The target was a gastrotropin-like protein from Osmerus.

Target sequence: MSFTGKYQMVRKENFDEYMQLHGLNNDLVKKGIDDMWVTEINQNDDFTLTKQFKNRSWTNTFTVGEHCELTSVNGVKFMTTPTIEEGKLKIQYPLYLYTAEVNGDELIETNTIFTKKGSSICYYYSKRI

Starting antibody Fv, numbered sequentially along each chain: VH: QVQLVQSGAEVKKPGASVKVSCKASGYTFRKRSIHWVRQAPGQGLEYMGWISGKKGTANYAQKFQGRVTMTRDTSISTVYMEVRRLRSDDTAVYYCATLVYSLNVWGQGTLVTVSS VL: DIVMTQSPSSLSASVGDRVTITCRASQNTYGMAHWYQHEPGKAPKLLIYAAFFLAGGVTSRFSGSGSGTDFTLTISTLQPEDFATYYCLQDLSRLGTFGGGTKVDIK

All structures and binding effects described here were predicted from computer models, not measured.

## Variant 1

With heavy-chain p.Ser33Lys and light-chain p.Asp91Tyr and p.Leu92Ile in place, the binder was predicted to fall far short of its parent, the starting design, which was kept. The variant could not be placed reliably on the target. In the parent, heavy-chain Ser33 in CDR-H1 hydrogen-bonded to the target's Gly65–Glu66–His67 loop through both backbone and side chain. A long lysine may not have fitted there, although the light-chain substitutions could also have been responsible.

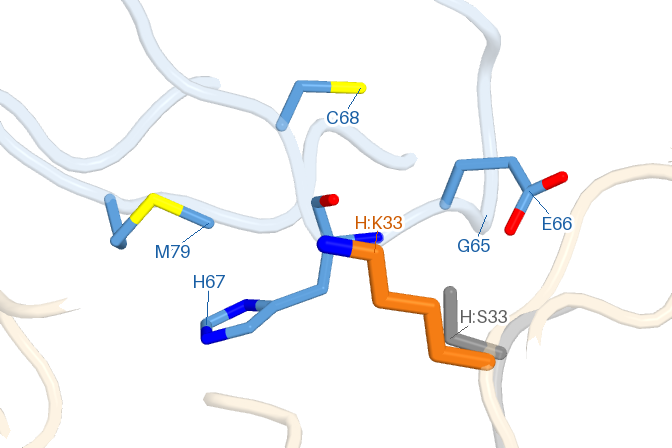
Heavy-chain p.Ser33Lys is laid onto the parent's pose near target Gly65, Glu66 and His67, with the old side chain gray, the new one orange and the target blue. Dashes in these pictures mark polar contacts in a single prediction; only those that persist from model to model count as bonds in the text.

## Variant 2

In the model, heavy-chain p.Lys31Ser, p.Lys54Arg and p.Tyr101Asn together seemed to help binding, and this variant became the parent. In CDR-H2, Arg54 traded the lysine's salt bridge with target Asp46 for packing and a hydrogen bond to the backbone of target Asp45. Arginine's broad, donor-rich tip plausibly suited this acidic loop. Heavy-chain Ser31 made only glancing contact, while heavy-chain position 101 shifted from target Lys90 to Gln92. No single substitution could be credited.

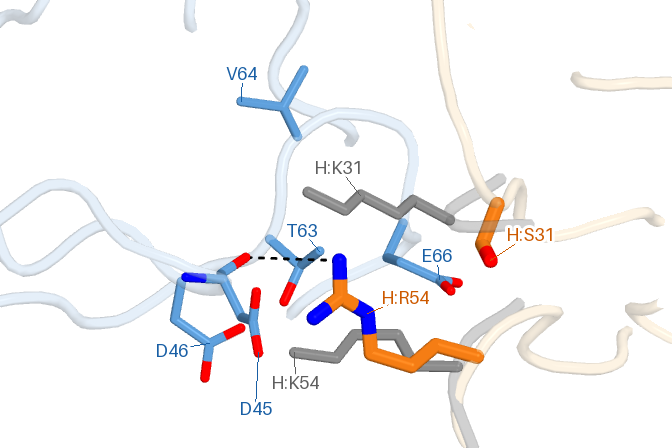
Heavy-chain p.Lys54Arg and p.Lys31Ser are shown with target Asp45, Asp46, Thr63 and Glu66.

## Variant 3

The variant carrying heavy-chain p.Arg32Glu and p.Ser33Pro with light-chain p.Leu92Tyr looked like a large step backward in predicted binding and was dropped. No dependable binding geometry emerged. Proline lacks both the hydroxyl and the backbone NH available to heavy-chain Ser33, and the new glutamate may have brought negative charge near target Glu66.

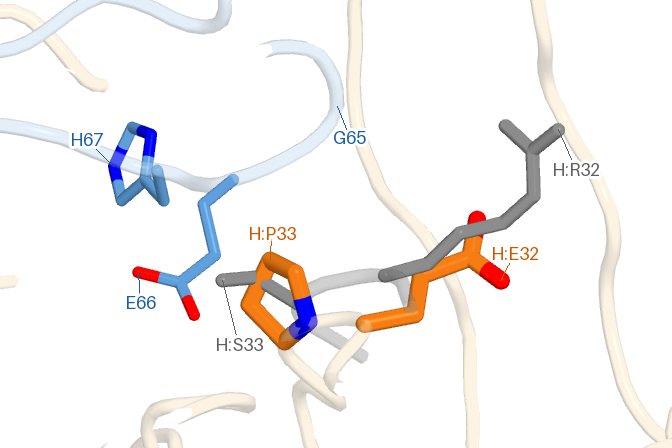
Heavy-chain p.Ser33Pro and p.Arg32Glu are shown beside target Gly65, Glu66 and His67.

## Variant 4

For heavy-chain p.Lys55Arg with light-chain p.Gly31Ile and p.Phe53Arg, the predicted strength of binding grew, and all three were carried forward. In CDR-L1, glycine had only grazed target Leu95. Isoleucine packed against it and formed a backbone hydrogen bond with target Pro94, while light-chain Tyr30 and Met32 gained packing on the same loop. This nonpolar fit may have outweighed a loss at light-chain position 53, where arginine kept target Phe114 but gave up Leu97 and Thr112. Heavy-chain position 55 had no lasting contact before or after.

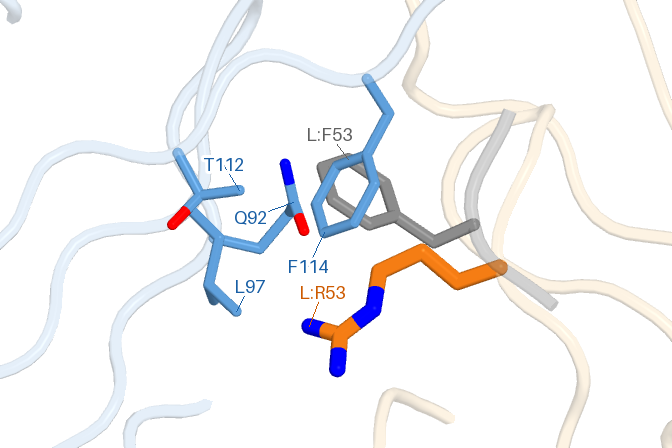
Light-chain p.Phe53Arg is shown with target Leu97, Thr112 and Phe114.

## Variant 5

With heavy-chain p.Ser102Ala and light-chain p.Ser93Ala and p.Arg94Pro, the binder was predicted to underperform the parent, which stayed. Two polar links disappeared: the hydrogen bond from heavy-chain Ser102 to target Glu85, and the salt bridge from light-chain Arg94 to target Glu69. The proline rested on target Met79 instead, apparently a poor exchange. Light-chain position 93 remained marginal.

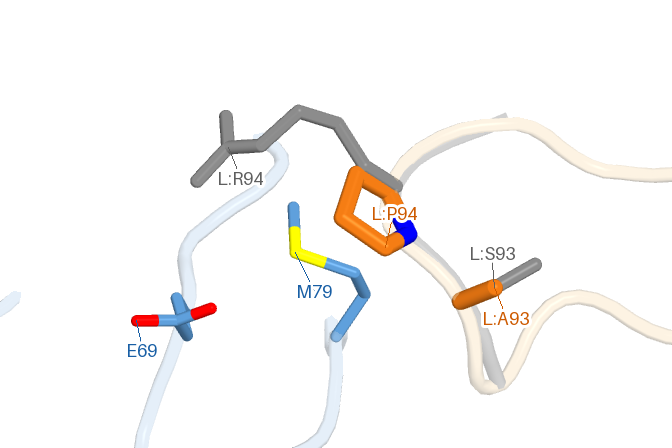
Light-chain p.Arg94Pro and p.Ser93Ala are shown with target Glu69 and Met79.

## Variant 6

Heavy-chain p.Ser33Phe and p.Leu103Val with light-chain p.Arg94Lys seemed to hurt modelled binding badly and were not kept. The phenylalanine packed on target Glu66, His67 and Thr81 but made none of serine's hydrogen bonds. Heavy-chain His35, Trp50 and Gly53 also lost contacts, suggesting that the ring had wedged the surfaces apart. Light-chain Lys94, although still positive, lay against target Met79 without bridging to Glu69.

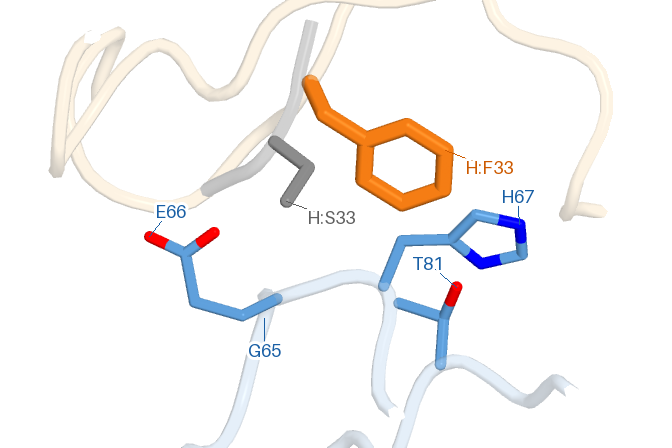
Heavy-chain p.Ser33Phe is shown with target Glu66, His67 and Thr81.

## Variant 7

The combination of heavy-chain p.Arg32Tyr with light-chain p.Phe52Ser and p.Leu92Phe looked like an improvement in predicted binding and became the parent. In CDR-L3, Phe92 kept leucine's packing on target Phe78 and backbone hydrogen bond with Met79, and its larger ring also reached target Val76. Light-chain Ser52 gave up packing on target Phe114 and Thr115.

Heavy-chain position 32 stayed peripheral, but its CDR-H1 neighbors gained contacts: Phe29 packed on target Val64, Arg30 formed a salt bridge with target Asp45, and Ser31 hydrogen-bonded to target Glu66. Either region could have supplied the gain.

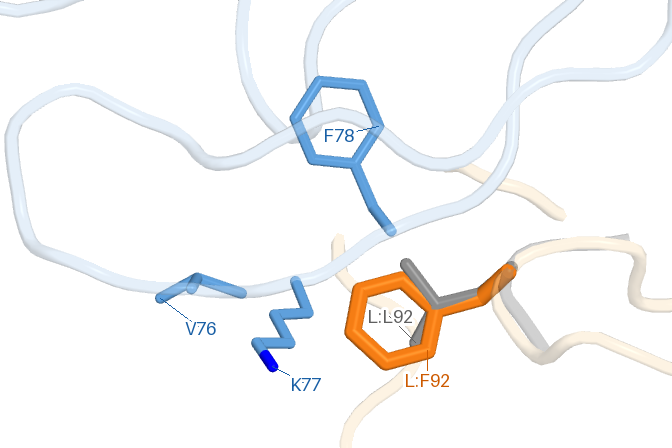
Light-chain p.Leu92Phe is shown with target Val76, Lys77 and Phe78.

## Variant 8

For heavy-chain p.Arg54Ser with light-chain p.Tyr30Gly and p.Ser52Gly, the computed strength of binding shrank, so the parent remained. Heavy-chain Arg54 had by now been pairing with both Asp45 and Asp46 of the target, whereas serine bonded only to target Glu66. Light-chain Gly30 had no side chain to replace tyrosine's packing on target Val76, Pro94 and Leu95. The three recently gained CDR-H1 contacts vanished too.

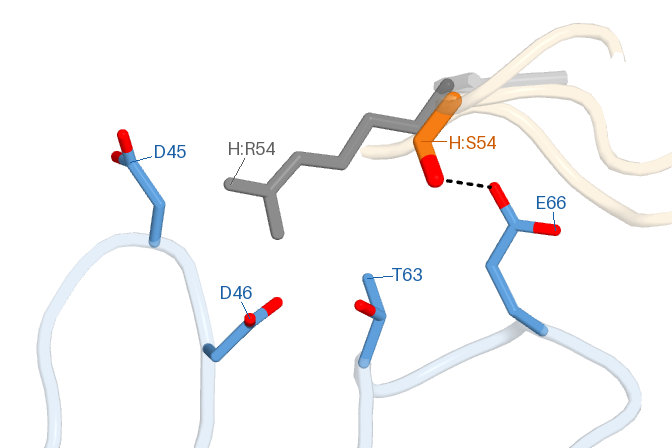
Heavy-chain p.Arg54Ser is shown with target Asp45, Asp46 and Glu66.

## Variant 9

With light-chain p.Ile31Gly, p.Arg53Val and p.Arg94Ile in place, the binder was expected to bind less well than the parent and was set aside. Restoring glycine undid the packing and backbone bond that light-chain Ile31 had made with the target's Pro94–Leu95 loop. Light-chain Ile94 exchanged the salt bridge with target Glu69 for contact with Met79. Light-chain Val53 still packed on target Phe114, making it the least likely cause.

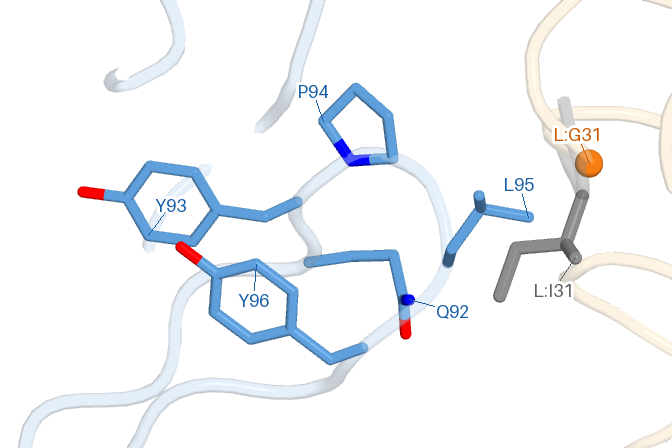
Light-chain p.Ile31Gly is shown with target Tyr93, Pro94 and Leu95.

## Variant 10

Heavy-chain p.Leu103Thr with light-chain p.Tyr30Ile and p.Ile31Phe seemed to hurt predicted binding severely, and the parent was retained. The model found no convincing placement. Heavy-chain Leu103 had packed on target Thr83, and both light-chain residues on target Pro94 and Leu95. The light-chain replacements were still hydrophobic, so shape may have mattered as much as nonpolar character.

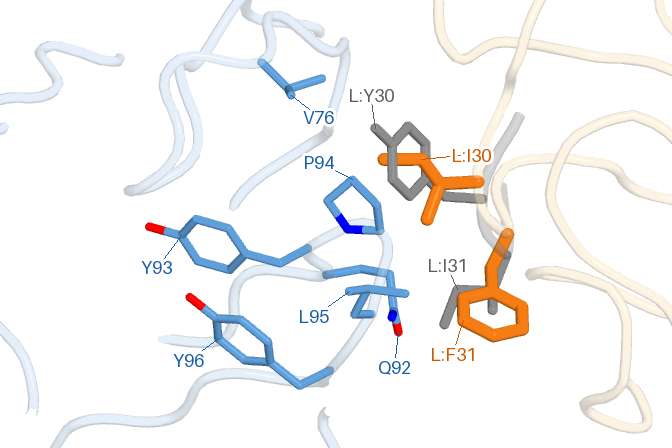
Light-chain p.Ile31Phe and p.Tyr30Ile are shown with target Val76, Pro94 and Leu95.

## Variant 11

The variant with heavy-chain p.Phe29Leu and p.Ser102Gly and light-chain p.Phe92Leu looked like a wash in the predictions and did not replace the parent. Heavy-chain position 29 lost its packing on target Val64, Gly65, Thr83 and Ile84, and position 102 its bond to target Glu85. Light-chain Leu92 no longer reached target Val76, and several polar CDR-H1 contacts lapsed. New contacts in CDR-H3 may have compensated: heavy-chain Leu99 engaged target His67 and Thr81, and heavy-chain Val100 packed on target Thr83.

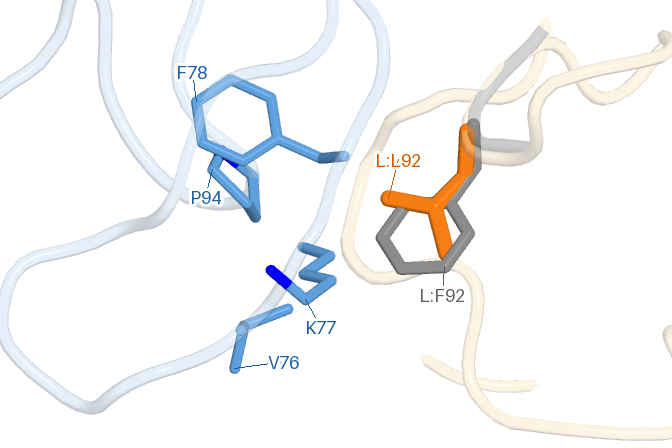
Light-chain p.Phe92Leu is shown with target Val76, Phe78 and Pro94.

## Variant 12

For heavy-chain p.Tyr32Asp, p.Ser52Thr and p.Asn101Asp, predicted binding weakened, and none was kept. Heavy-chain Thr52 lost serine's hydrogen bond to target Glu66, perhaps because its extra methyl group turned the hydroxyl away. Heavy-chain Asp101 sat close to target Glu85, where like charges would repel. Heavy-chain Asp32 only brushed target Gly65, and contacts from heavy-chain Phe29, Arg30 and Ser31 were lost.

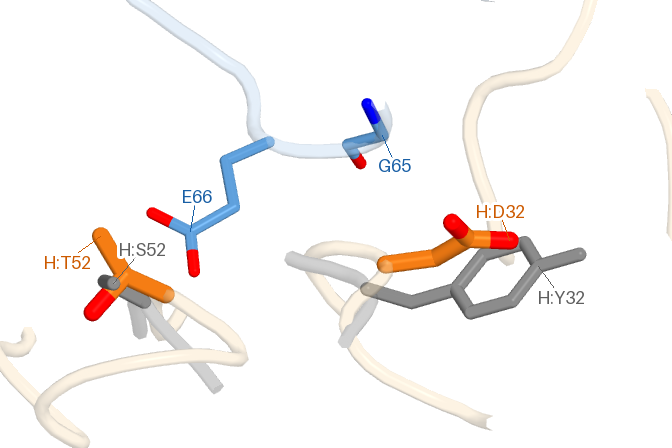
Heavy-chain p.Ser52Thr and p.Tyr32Asp are shown with target Gly65 and Glu66.

## Variant 13

With heavy-chain p.Ser33Leu and light-chain p.Arg53Pro and p.Arg94Val, the binder was predicted to trail far behind the parent, which again stayed. Heavy-chain Leu33 kept the backbone bond to target Gly65 but merely packed on Glu66 and His67, having no hydroxyl to offer. Nearby CDR-H1 contacts were lost as well. Light-chain Val94 could not pair with target Glu69, while light-chain Pro53 preserved contact with target Phe114.

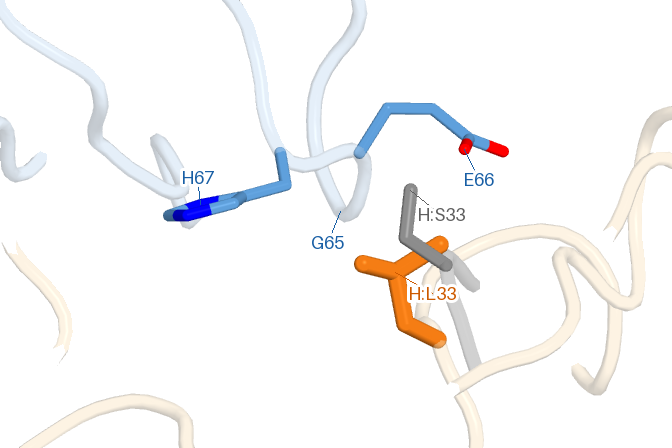
Heavy-chain p.Ser33Leu is shown with target Gly65, Glu66 and His67.

## Variant 14

Heavy-chain p.Arg30His and p.Trp50Asn with light-chain p.Tyr30Ile seemed to hurt computed binding greatly and were discarded. The variant's position on the target was too uncertain to assign contacts. It lacked the heavy-chain arginine that had paired with target Asp45, the heavy-chain tryptophan that had covered target His67 and Met79, and the light-chain tyrosine that had spanned target Val76, Pro94 and Leu95. Any of these losses could have contributed.

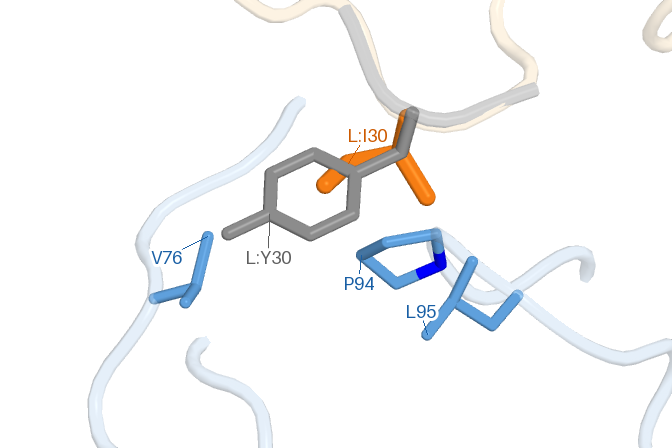
Light-chain p.Tyr30Ile is laid onto the parent's pose beside target Val76, Pro94 and Leu95.

## Variant 15

The combination of heavy-chain p.Tyr32His with light-chain p.Phe92Leu and p.Arg94Phe looked like a step backward in predicted binding and was not adopted. Heavy-chain His32 packed on target Gly65, but contacts from heavy-chain Phe29, Arg30 and Ser31 disappeared. Light-chain Leu92 lost target Val76, and light-chain Phe94 settled on target Met79 in place of the Glu69 salt bridge. Because the same leucine had been tolerated in variant 11, the other two substitutions were the likelier causes.

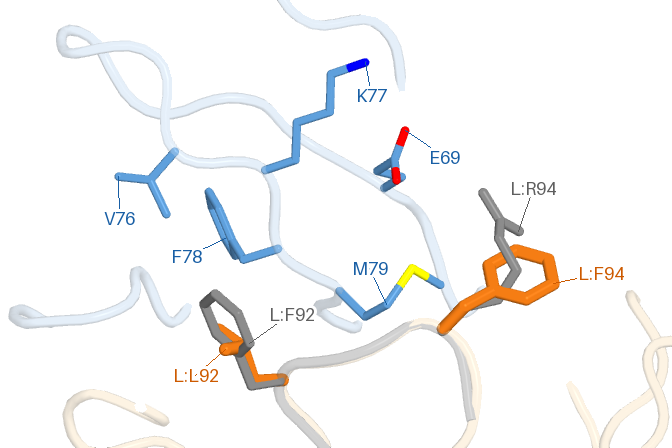
Light-chain p.Phe92Leu and p.Arg94Phe are shown with target Glu69, Val76, Phe78 and Met79.

## The final design and the target's preferences

Variant 7 was the best design overall, with a confidently modelled interface and far better predicted binding than the start. It carried heavy-chain p.Lys31Ser, p.Arg32Tyr, p.Lys54Arg, p.Lys55Arg and p.Tyr101Asn, and light-chain p.Gly31Ile, p.Phe52Ser, p.Phe53Arg and p.Leu92Phe.

Final sequence: VH: QVQLVQSGAEVKKPGASVKVSCKASGYTFRSYSIHWVRQAPGQGLEYMGWISGRRGTANYAQKFQGRVTMTRDTSISTVYMEVRRLRSDDTAVYYCATLVNSLNVWGQGTLVTVSS VL: DIVMTQSPSSLSASVGDRVTITCRASQNTYIMAHWYQHEPGKAPKLLIYAASRLAGGVTSRFSGSGSGTDFTLTISTLQPEDFATYYCLQDFSRLGTFGGGTKVDIK

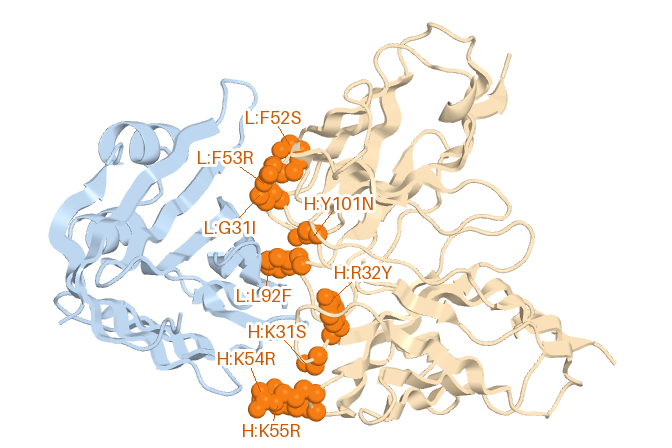
The final complex is shown with the target pale blue, the binder pale orange and the side chains that differ from the start as orange spheres.

Substitutions always came in groups, so preferences at single positions remained inferences. Around target Glu66, the predictions favored small hydrogen-bonding side chains: serines at heavy-chain positions 31, 52 and especially 33, where every replacement came with a large predicted loss. They favored arginines facing the other acidic residues, with heavy-chain Arg30, Arg54 and Arg55 at target Asp45 and Asp46, and light-chain Arg94 at target Glu69.

On the nonpolar surfaces, they favored large, well-fitted side chains: light-chain Tyr30 and Ile31 on target Pro94 and Leu95, and heavy-chain Trp50 on target His67 and Met79. Light-chain Phe92 suited target Val76 and Phe78, although leucine could serve.

The predictions argued against bulk or proline at heavy-chain position 33, added negative charge near target Glu85, glycine at light-chain positions 30 and 31, and trading the salt bridge with target Glu69 for packing on Met79.